Designing a minibinder for an Acidobacteriota peptidase M48 domain-containing protein

The target is a peptidase M48 domain-containing protein from an Acidobacteriota bacterium.

Target sequence: MKPRIWSVVLWLGVAVVGWGQVHEDARLNRTIETSATAYTIQGAKTRQEELLRNQIQTMQPDVLPRRIVFVPHWKYLYAARMYRLHVPTGMASRMFTHLESRSVFIDTDRYGDDDSLGHWMAHELGHLAMNSSSEEDAEKAAAKYRRRLKEVRKRDPQ

Starting binder sequence: MILTEEQKEELKDLIHNALTDMLSSSIKPTDIDLKQDDDGTVYVYVKLKDKDGNPSEMSFTFDQ

A model of the two together, with the target as the first chain:
């Protein structure tokens, strides 16, 4: 099956002006990334949201997302298809980033435990920091974020 | 999987938000309709308005 979205591809070209604005926003976001109101988290329980905001603050990412969306597994698969990301059957991704909108989607049912949440979020923050869809780039950038999480856990175990 | 009516509404919201993220801010989804076959295939029909206010339509499919 293929989504019949081909007629929409030309509209993405119309949005190119907005992408220049996104790059300027990314530099500005590094300047203000300590603000708790710089991005939204949707679909999380209060505990999950507080945990993730703490993890992100600890990681001190170079680029913040605009929004993070927790979705149940059935909806996550549709989100991945809409944003043109193939999620492999079996060992499917538990999170993905849409770079253009700086949105991160999280599979609520599959991301694992609290430590796994931060571990994989560091990877998505790596995509944002590098502005790159490369998994190798994301993992390289994530290393310092994960180190920061590990250091805080040793000082103040949760 | 066969979607419930509540899940269809949630999917419409997801599609609306995704199109808003992908399209120019001047192009606006105005209505989204879903039909699902017995085999689980989802047909999506979207009504849009472009930057000049002209109506437009698109459609696509999610196979299960």
């Amino acid at each position: 099956m293929k989504p019949r979205i081909w007629s929409v591809v030309l509209w993405l070209g119309v949005a190119v002006v907005g992408w220049g604005q996104v790059h300027e926003d990314a530099r500005l976001n590094r300047t203000i990334e300590t603000s708790a109101t710089a991005y939204t988290i949707q679909g999380a329980k209060t505990r999950q949201e507080e945990l993730l905001r703490n993890q992100i603050q600890t990681m001190q990412p170079d680029v913040l997302p605009r929004r993070i969306v927790f979705v149940p597994h059935w909806k996550y698969l549709y989100a991945a298809r809409m944003y043109r990301l193939h999620v492999p059957t079996g060992m499917a991704s538990r999170m993905f980033t849409h770079l253009e909108s700086r949105s991160v989607f999280i599979d609520t049912d599959r991301y694992g435990d609290d430590d796994s949440l931060g571990h994989w979020m560091a990877h998505e923050l790596g995509h944002l920091a590098m502005n790159s869809s490369s998994e190798e780039d994301a993992e390289k950038a994530a290393a310092k974020y994960r180190r920061r999480l590990k250091e805080v856990r040793k000082r103040d175990p949760q | 999987m066969i979607l419930t009516e509540e899940q269809k509404e949630e999917l419409k919201d997801l599609i609306h938000n995704a199109l808003t993220d992908m399209l120019s801010s001047s192009i606006k989804p105005t209505d989204i309709d879903l039909k699902q076959d017995d085999d689980g295939t989802v047909y999506v029909y979207v009504k849009l308005k472009d930057k000049d206010g002209n109506p437009s339509e698109m459609s696509f499919t999610f196979d299960q």

Every structure here, and every verdict on whether binding rises, falls or holds, is computed rather than measured.

Is the binder's A18V mutant an improvement or a regression over the parent sequence, the best design so far?

Prediction: A regression. Ala18, on the binder's first helix, sits against the target's Met82 and Tyr83. Valine reaches the same residues, while binder Leu14 trades target Met82 for Tyr78. The spot probably has little room for a branched side chain, and alanine stays.

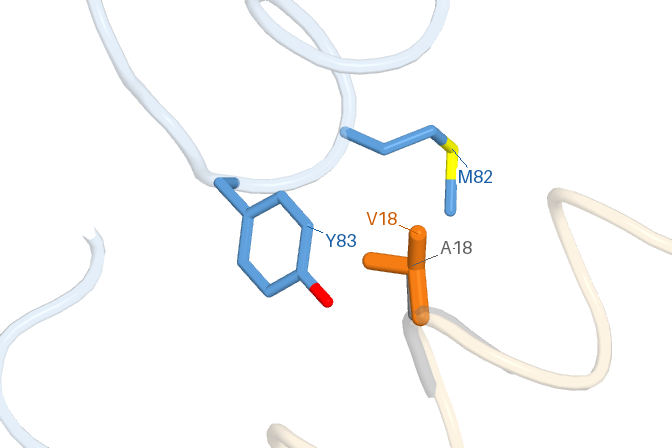
A18V beside target Met82 and Tyr83, with the old side chain gray, the new one orange and target residues blue. Here and below, any dashes link polar atoms that lie close in one sampled model; the discussion ignores those that don't recur across predictions.

How does the F60I mutant bind compared with the parent sequence?

Prediction: More tightly. Phe60, on the binder's third strand, touches target Met82, and isoleucine keeps that contact as the binder settles into a different position. A smaller hydrophobic side chain well suited to strands may fit better here, though the contacts alone don't explain the gain. F60I joins the parent sequence.

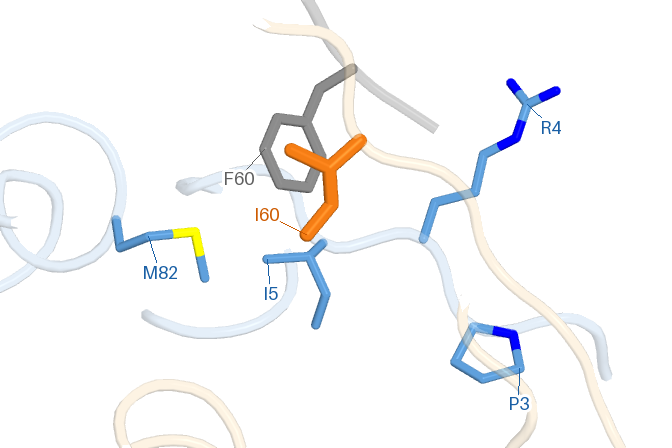
F60I with target Pro3, Arg4, Ile5 and Met82.

If we make N17D, do we lose affinity?

Prediction: No, affinity is about the same. Asn17 on the first helix only grazes target Tyr83, as does aspartate, so the new charge finds no steady partner. The binder moves and its Leu14 meets target Tyr78, to no clear benefit. Asn17 is retained.

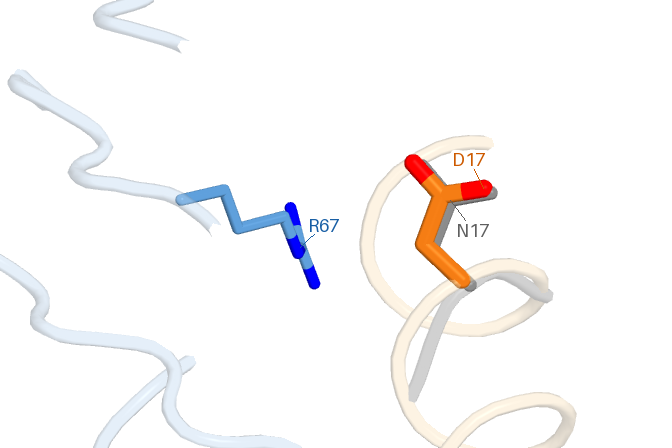
N17D with target Arg67.

Is F62T deleterious to binding?

Prediction: Yes, severely. Phe62, on the third strand, lies against the target's Tyr78, Arg81 and Met82. With threonine, the binder can no longer be placed reliably on the target. A small polar side chain probably cannot cover the surface that the ring does, so the replacement is dropped.

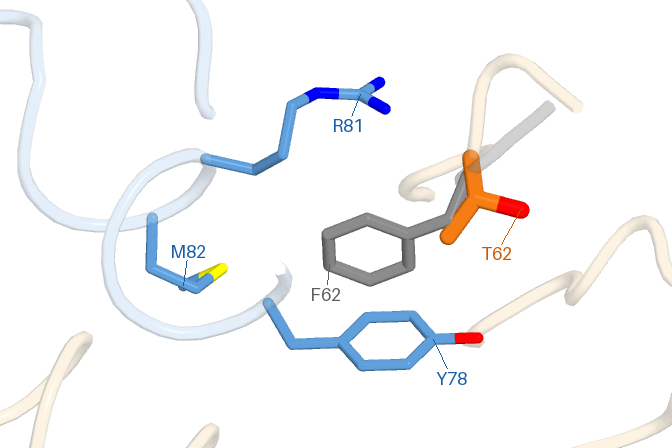
F62T overlaid on the parent complex, with target Tyr78, Arg81 and Met82.

Does E57D improve on the parent sequence or set it back?

Prediction: Neither; it performs on par. Position 57 is also on the third strand, but neither glutamate nor aspartate holds a lasting contact with the target. Shortening the acid seems to matter little, although the binder's placement changes. The parent sequence stands.

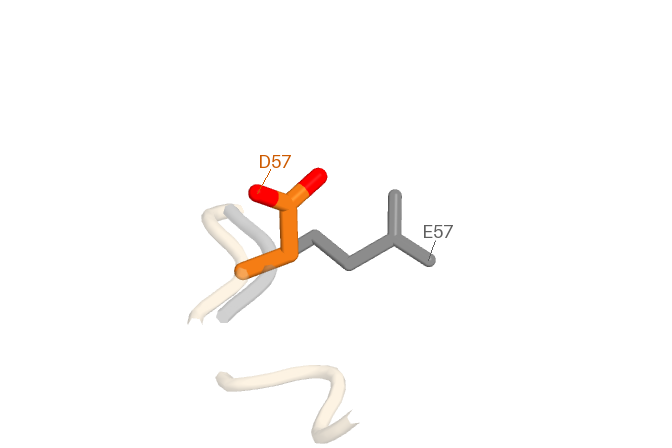
E57D, with no target residue near enough to draw.

How does a mutant combining N17Q, E57K and D63E bind relative to the parent sequence?

Prediction: More tightly. Where Asn17 skimmed target Tyr83, the longer Gln17 rests against target Arg67. In the binder's tail, Asp63 only brushed target Arg81, while Glu63 forms a backbone hydrogen bond with it. Lys57 reverses a charge but still has no steady partner. The binder also repositions, bringing its Leu14 against target Tyr78. The new contacts may help, but no single replacement can be credited. All three enter the parent sequence.

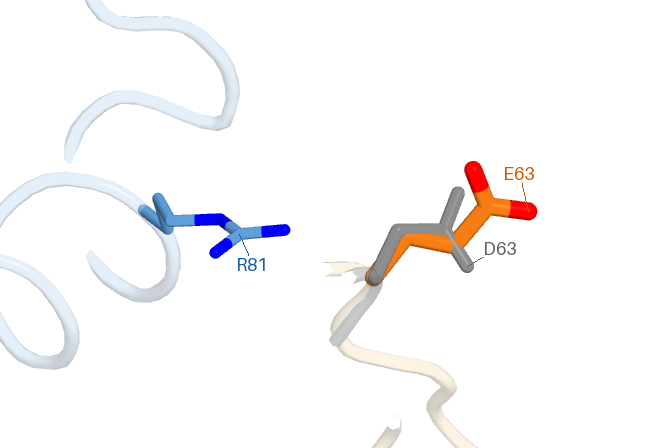
D63E with target Arg81.

Does making M22L cost us affinity?

Prediction: No, affinity is roughly kept. Met22 on the first helix touches the target's Met82 and Tyr83. Leucine holds only Tyr83, and in the adjusted complex binder Glu63 gains a salt bridge to target Arg4. A similarly sized hydrophobic residue appears adequate, but with no clear gain Met22 stays.

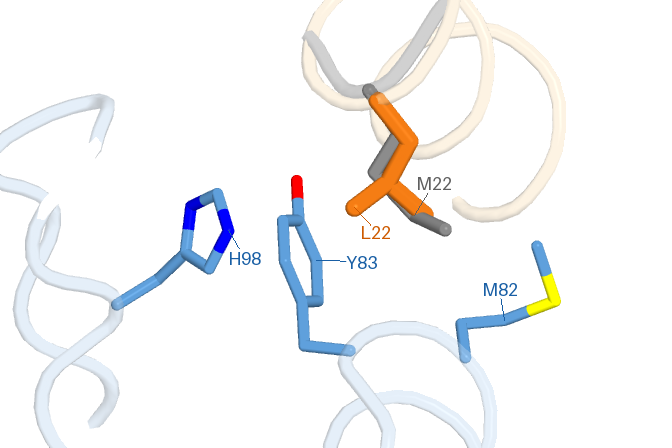
M22L with target Met82, Tyr83 and His98.

Is L19R harmful to binding?

Prediction: Yes, very. Leu19 on the first helix is among the hydrophobic side chains surrounding target Met82. With arginine there, no trustworthy arrangement of the complex emerges. A long, charged side chain is probably hard to accommodate in this greasy cluster, and leucine is kept.

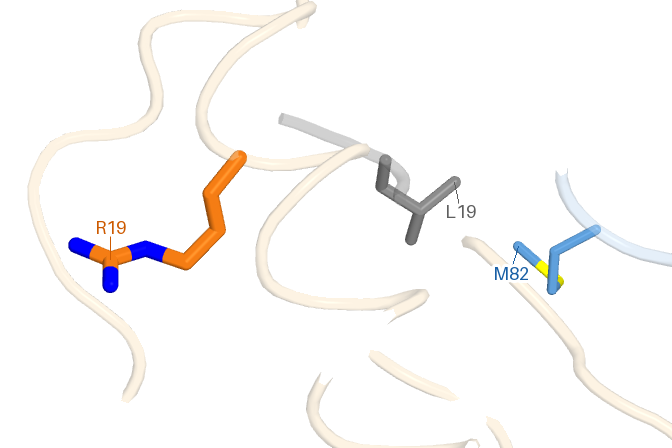
L19R overlaid on the parent complex, with target Met82.

For binding, is D21E a step forward or back from the parent sequence?

Prediction: A step back. Asp21 on the first helix forms a salt bridge with target Arg67, hydrogen-bonds to target Tyr83, and nestles against that tyrosine and target Ser101. Glutamate preserves the polar bonds but loses the close packing, as the binder moves and its Leu3 reaches target Tyr78. The extra methylene seems to spoil a snug fit, so Asp21 remains.

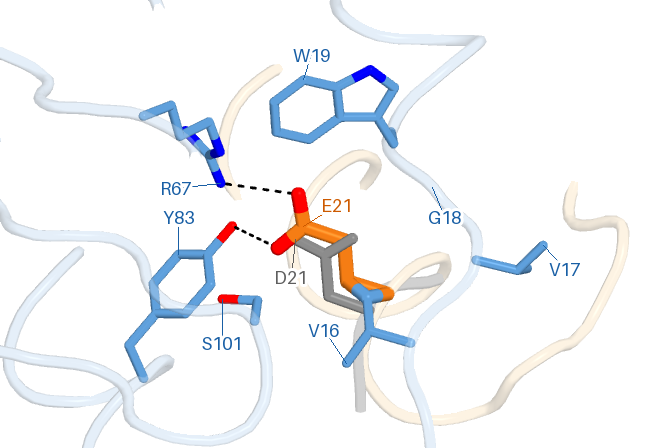
D21E with nearby target residues, including Arg67, Tyr83 and Ser101.

How does the F62L mutant compare with the parent sequence in binding?

Prediction: It binds more weakly. Leucine keeps phenylalanine's contacts with target Tyr78 and Met82 but lets go of Arg81, and the binder sits differently. Hydrophobicity alone is apparently not enough at this strand position. The mutant is set aside.

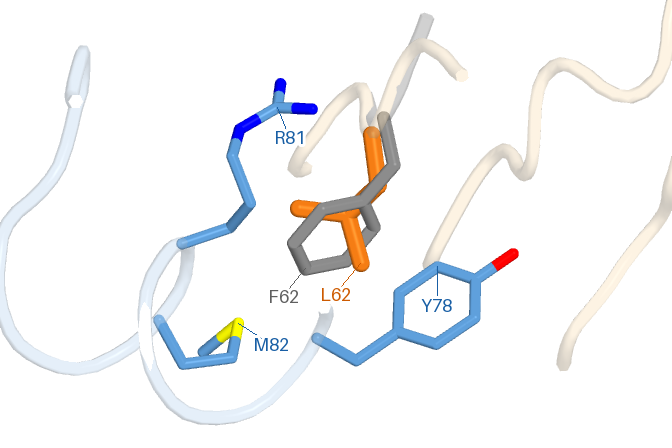
F62L with target Tyr78, Arg81 and Met82.

If we make L11M, does affinity suffer?

Prediction: Yes, it falls. Leu11 on the first helix leans on target Tyr78, and so does methionine, with the binder somewhat displaced. The contacts don't explain the loss, though a more flexible chain may support the ring less firmly. Leu11 stays.

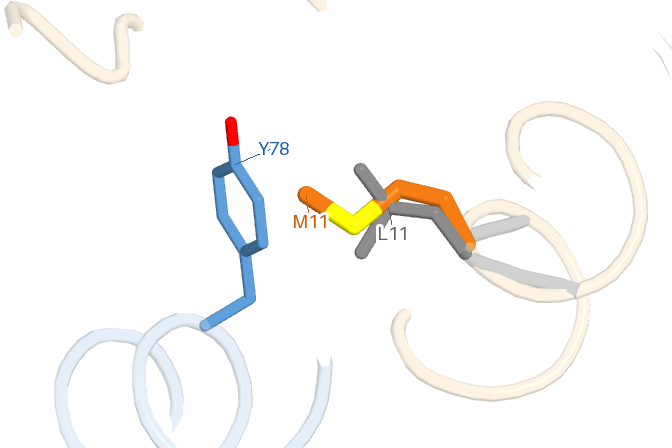
L11M with target Tyr78.

Is I15V deleterious to binding?

Prediction: No, it is about neutral. Ile15 on the first helix touches target Met82, and valine, a carbon smaller, does too. Either branched hydrophobic residue seems to serve, and the parent sequence keeps isoleucine.

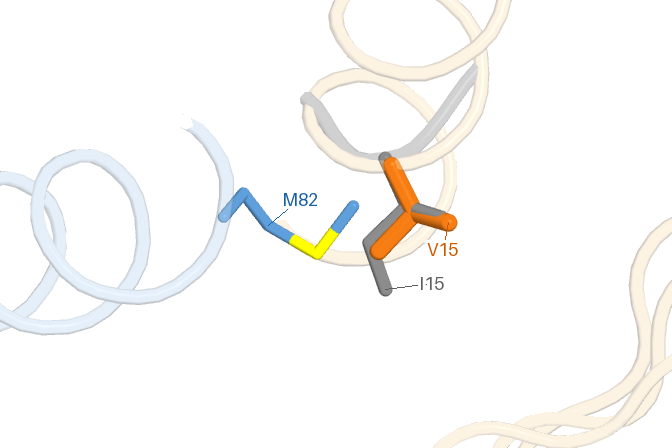
I15V with target Met82.

Is I15Q an improvement or a regression?

Prediction: A regression. Glutamine still touches target Met82, but the interface rearranges. The binder's Leu19 and Ile60 lose that methionine, while its Leu14 gains it and its Met22 reaches target Arg84. Since valine is tolerated, the likely trouble is a polar amide unsettling the hydrophobic cluster. The replacement is not kept.

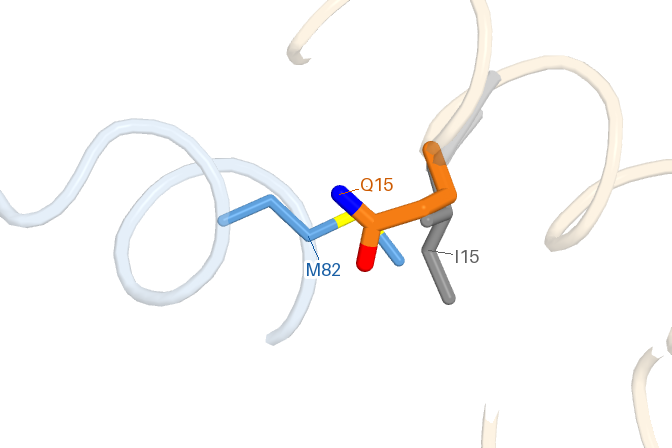
I15Q with target Met82.

How well does the F62I mutant bind next to the parent sequence?

Prediction: Less well. Isoleucine keeps target Tyr78 and Arg81 but loses Met82, while the binder tilts or slides enough for its Leu3 to meet Tyr78. Taken with threonine and leucine, this suggests that the broad ring is needed to span the whole patch. Phe62 remains.

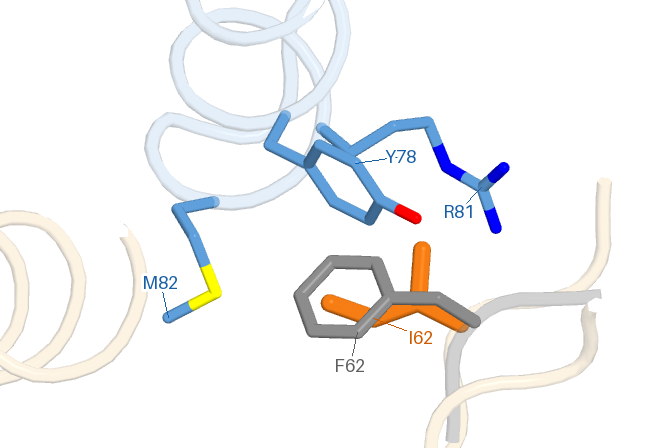
F62I with target Tyr78, Arg81 and Met82.

If we make L3F, E10D and E63D together, do we lose affinity?

Prediction: Yes, it falls sharply. Leu3, in the binder's opening loop, touches target Trp74, and phenylalanine adds Tyr78. Glu10 on the first helix lies against target Trp74 and forms a salt bridge with target Lys75; aspartate keeps the bridge but rests against Lys75 instead of Trp74. Asp63 retains the backbone hydrogen bond to target Arg81. The binder's position changes too. Altered packing around Trp74 could be responsible, but the effects cannot be separated, and none of these replacements is adopted.

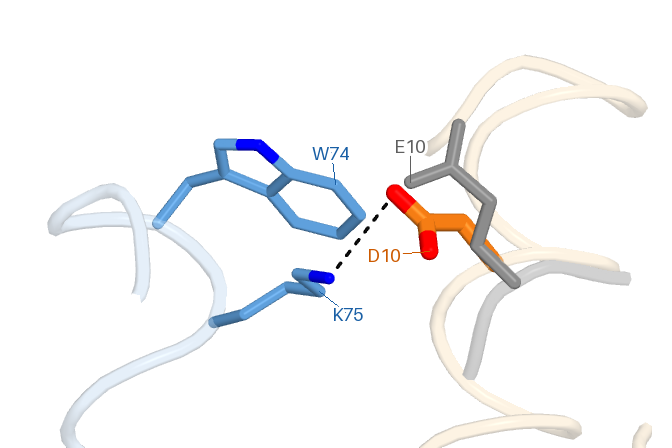
E10D with target Trp74 and Lys75.

Is M22W detrimental to binding?

Prediction: Yes, strongly. Methionine sits against target Met82 and Tyr83. Tryptophan trades the packing with Met82 for a hydrogen bond to its backbone, keeps Tyr83, and extends to the target's Trp19, Arg84 and His98. These added contacts don't account for the drop. Given that leucine is tolerated, the bulky ring may fit only with strain. Met22 is retained.

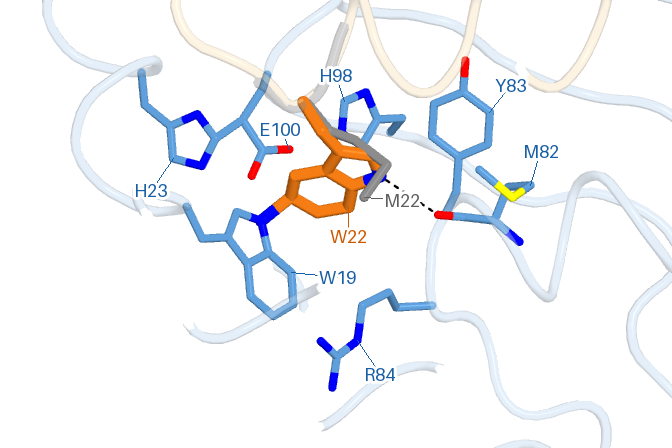
M22W with surrounding target residues, including Trp19, Met82, Tyr83, Arg84 and His98.

The best design overall carries N17Q, E57K, F60I and D63E. It is predicted to bind far better than the starting binder, with a confidently modelled interface.

Final binder sequence: MILTEEQKEELKDLIHQALTDMLSSSIKPTDIDLKQDDDGTVYVYVKLKDKDGNPSKMSITFEQ

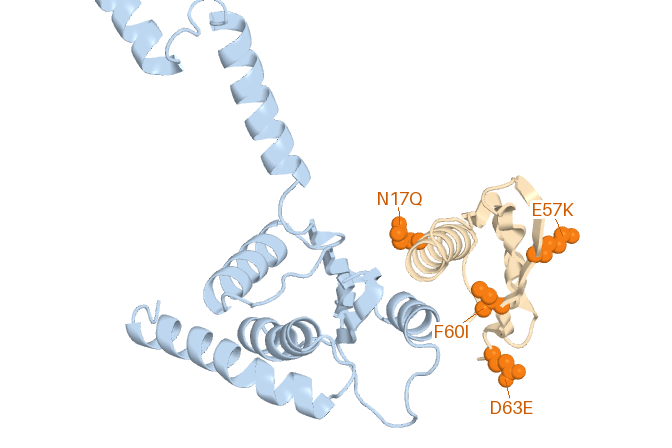
The final complex, with the target pale blue, the binder pale orange and side chains that differ from the start as orange spheres.

The predictions favor a binder that covers the target's helical surface from Trp74 to Tyr83 with closely fitted hydrophobic side chains. Around target Met82, they favor isoleucine or valine at binder position 15, a small alanine at 18, leucine at 19, isoleucine at 60, and methionine or leucine at 22. Target Tyr78 is best served by binder Leu11 and by Phe62, whose ring also spans the target's Arg81 and Met82.

At the edges, the preferred design uses the short acid Asp21 against the target's Arg67 and Tyr83, and Glu10 against its Trp74 and Lys75. Binder Gln17, Lys57 and Glu63 are supported only as a set. The models argue against polar or charged replacements at binder positions 15 and 19, extra bulk at 18 or 22, a longer acid at 21, and smaller side chains at 62. On this target, they reward a good fit more consistently than added contacts.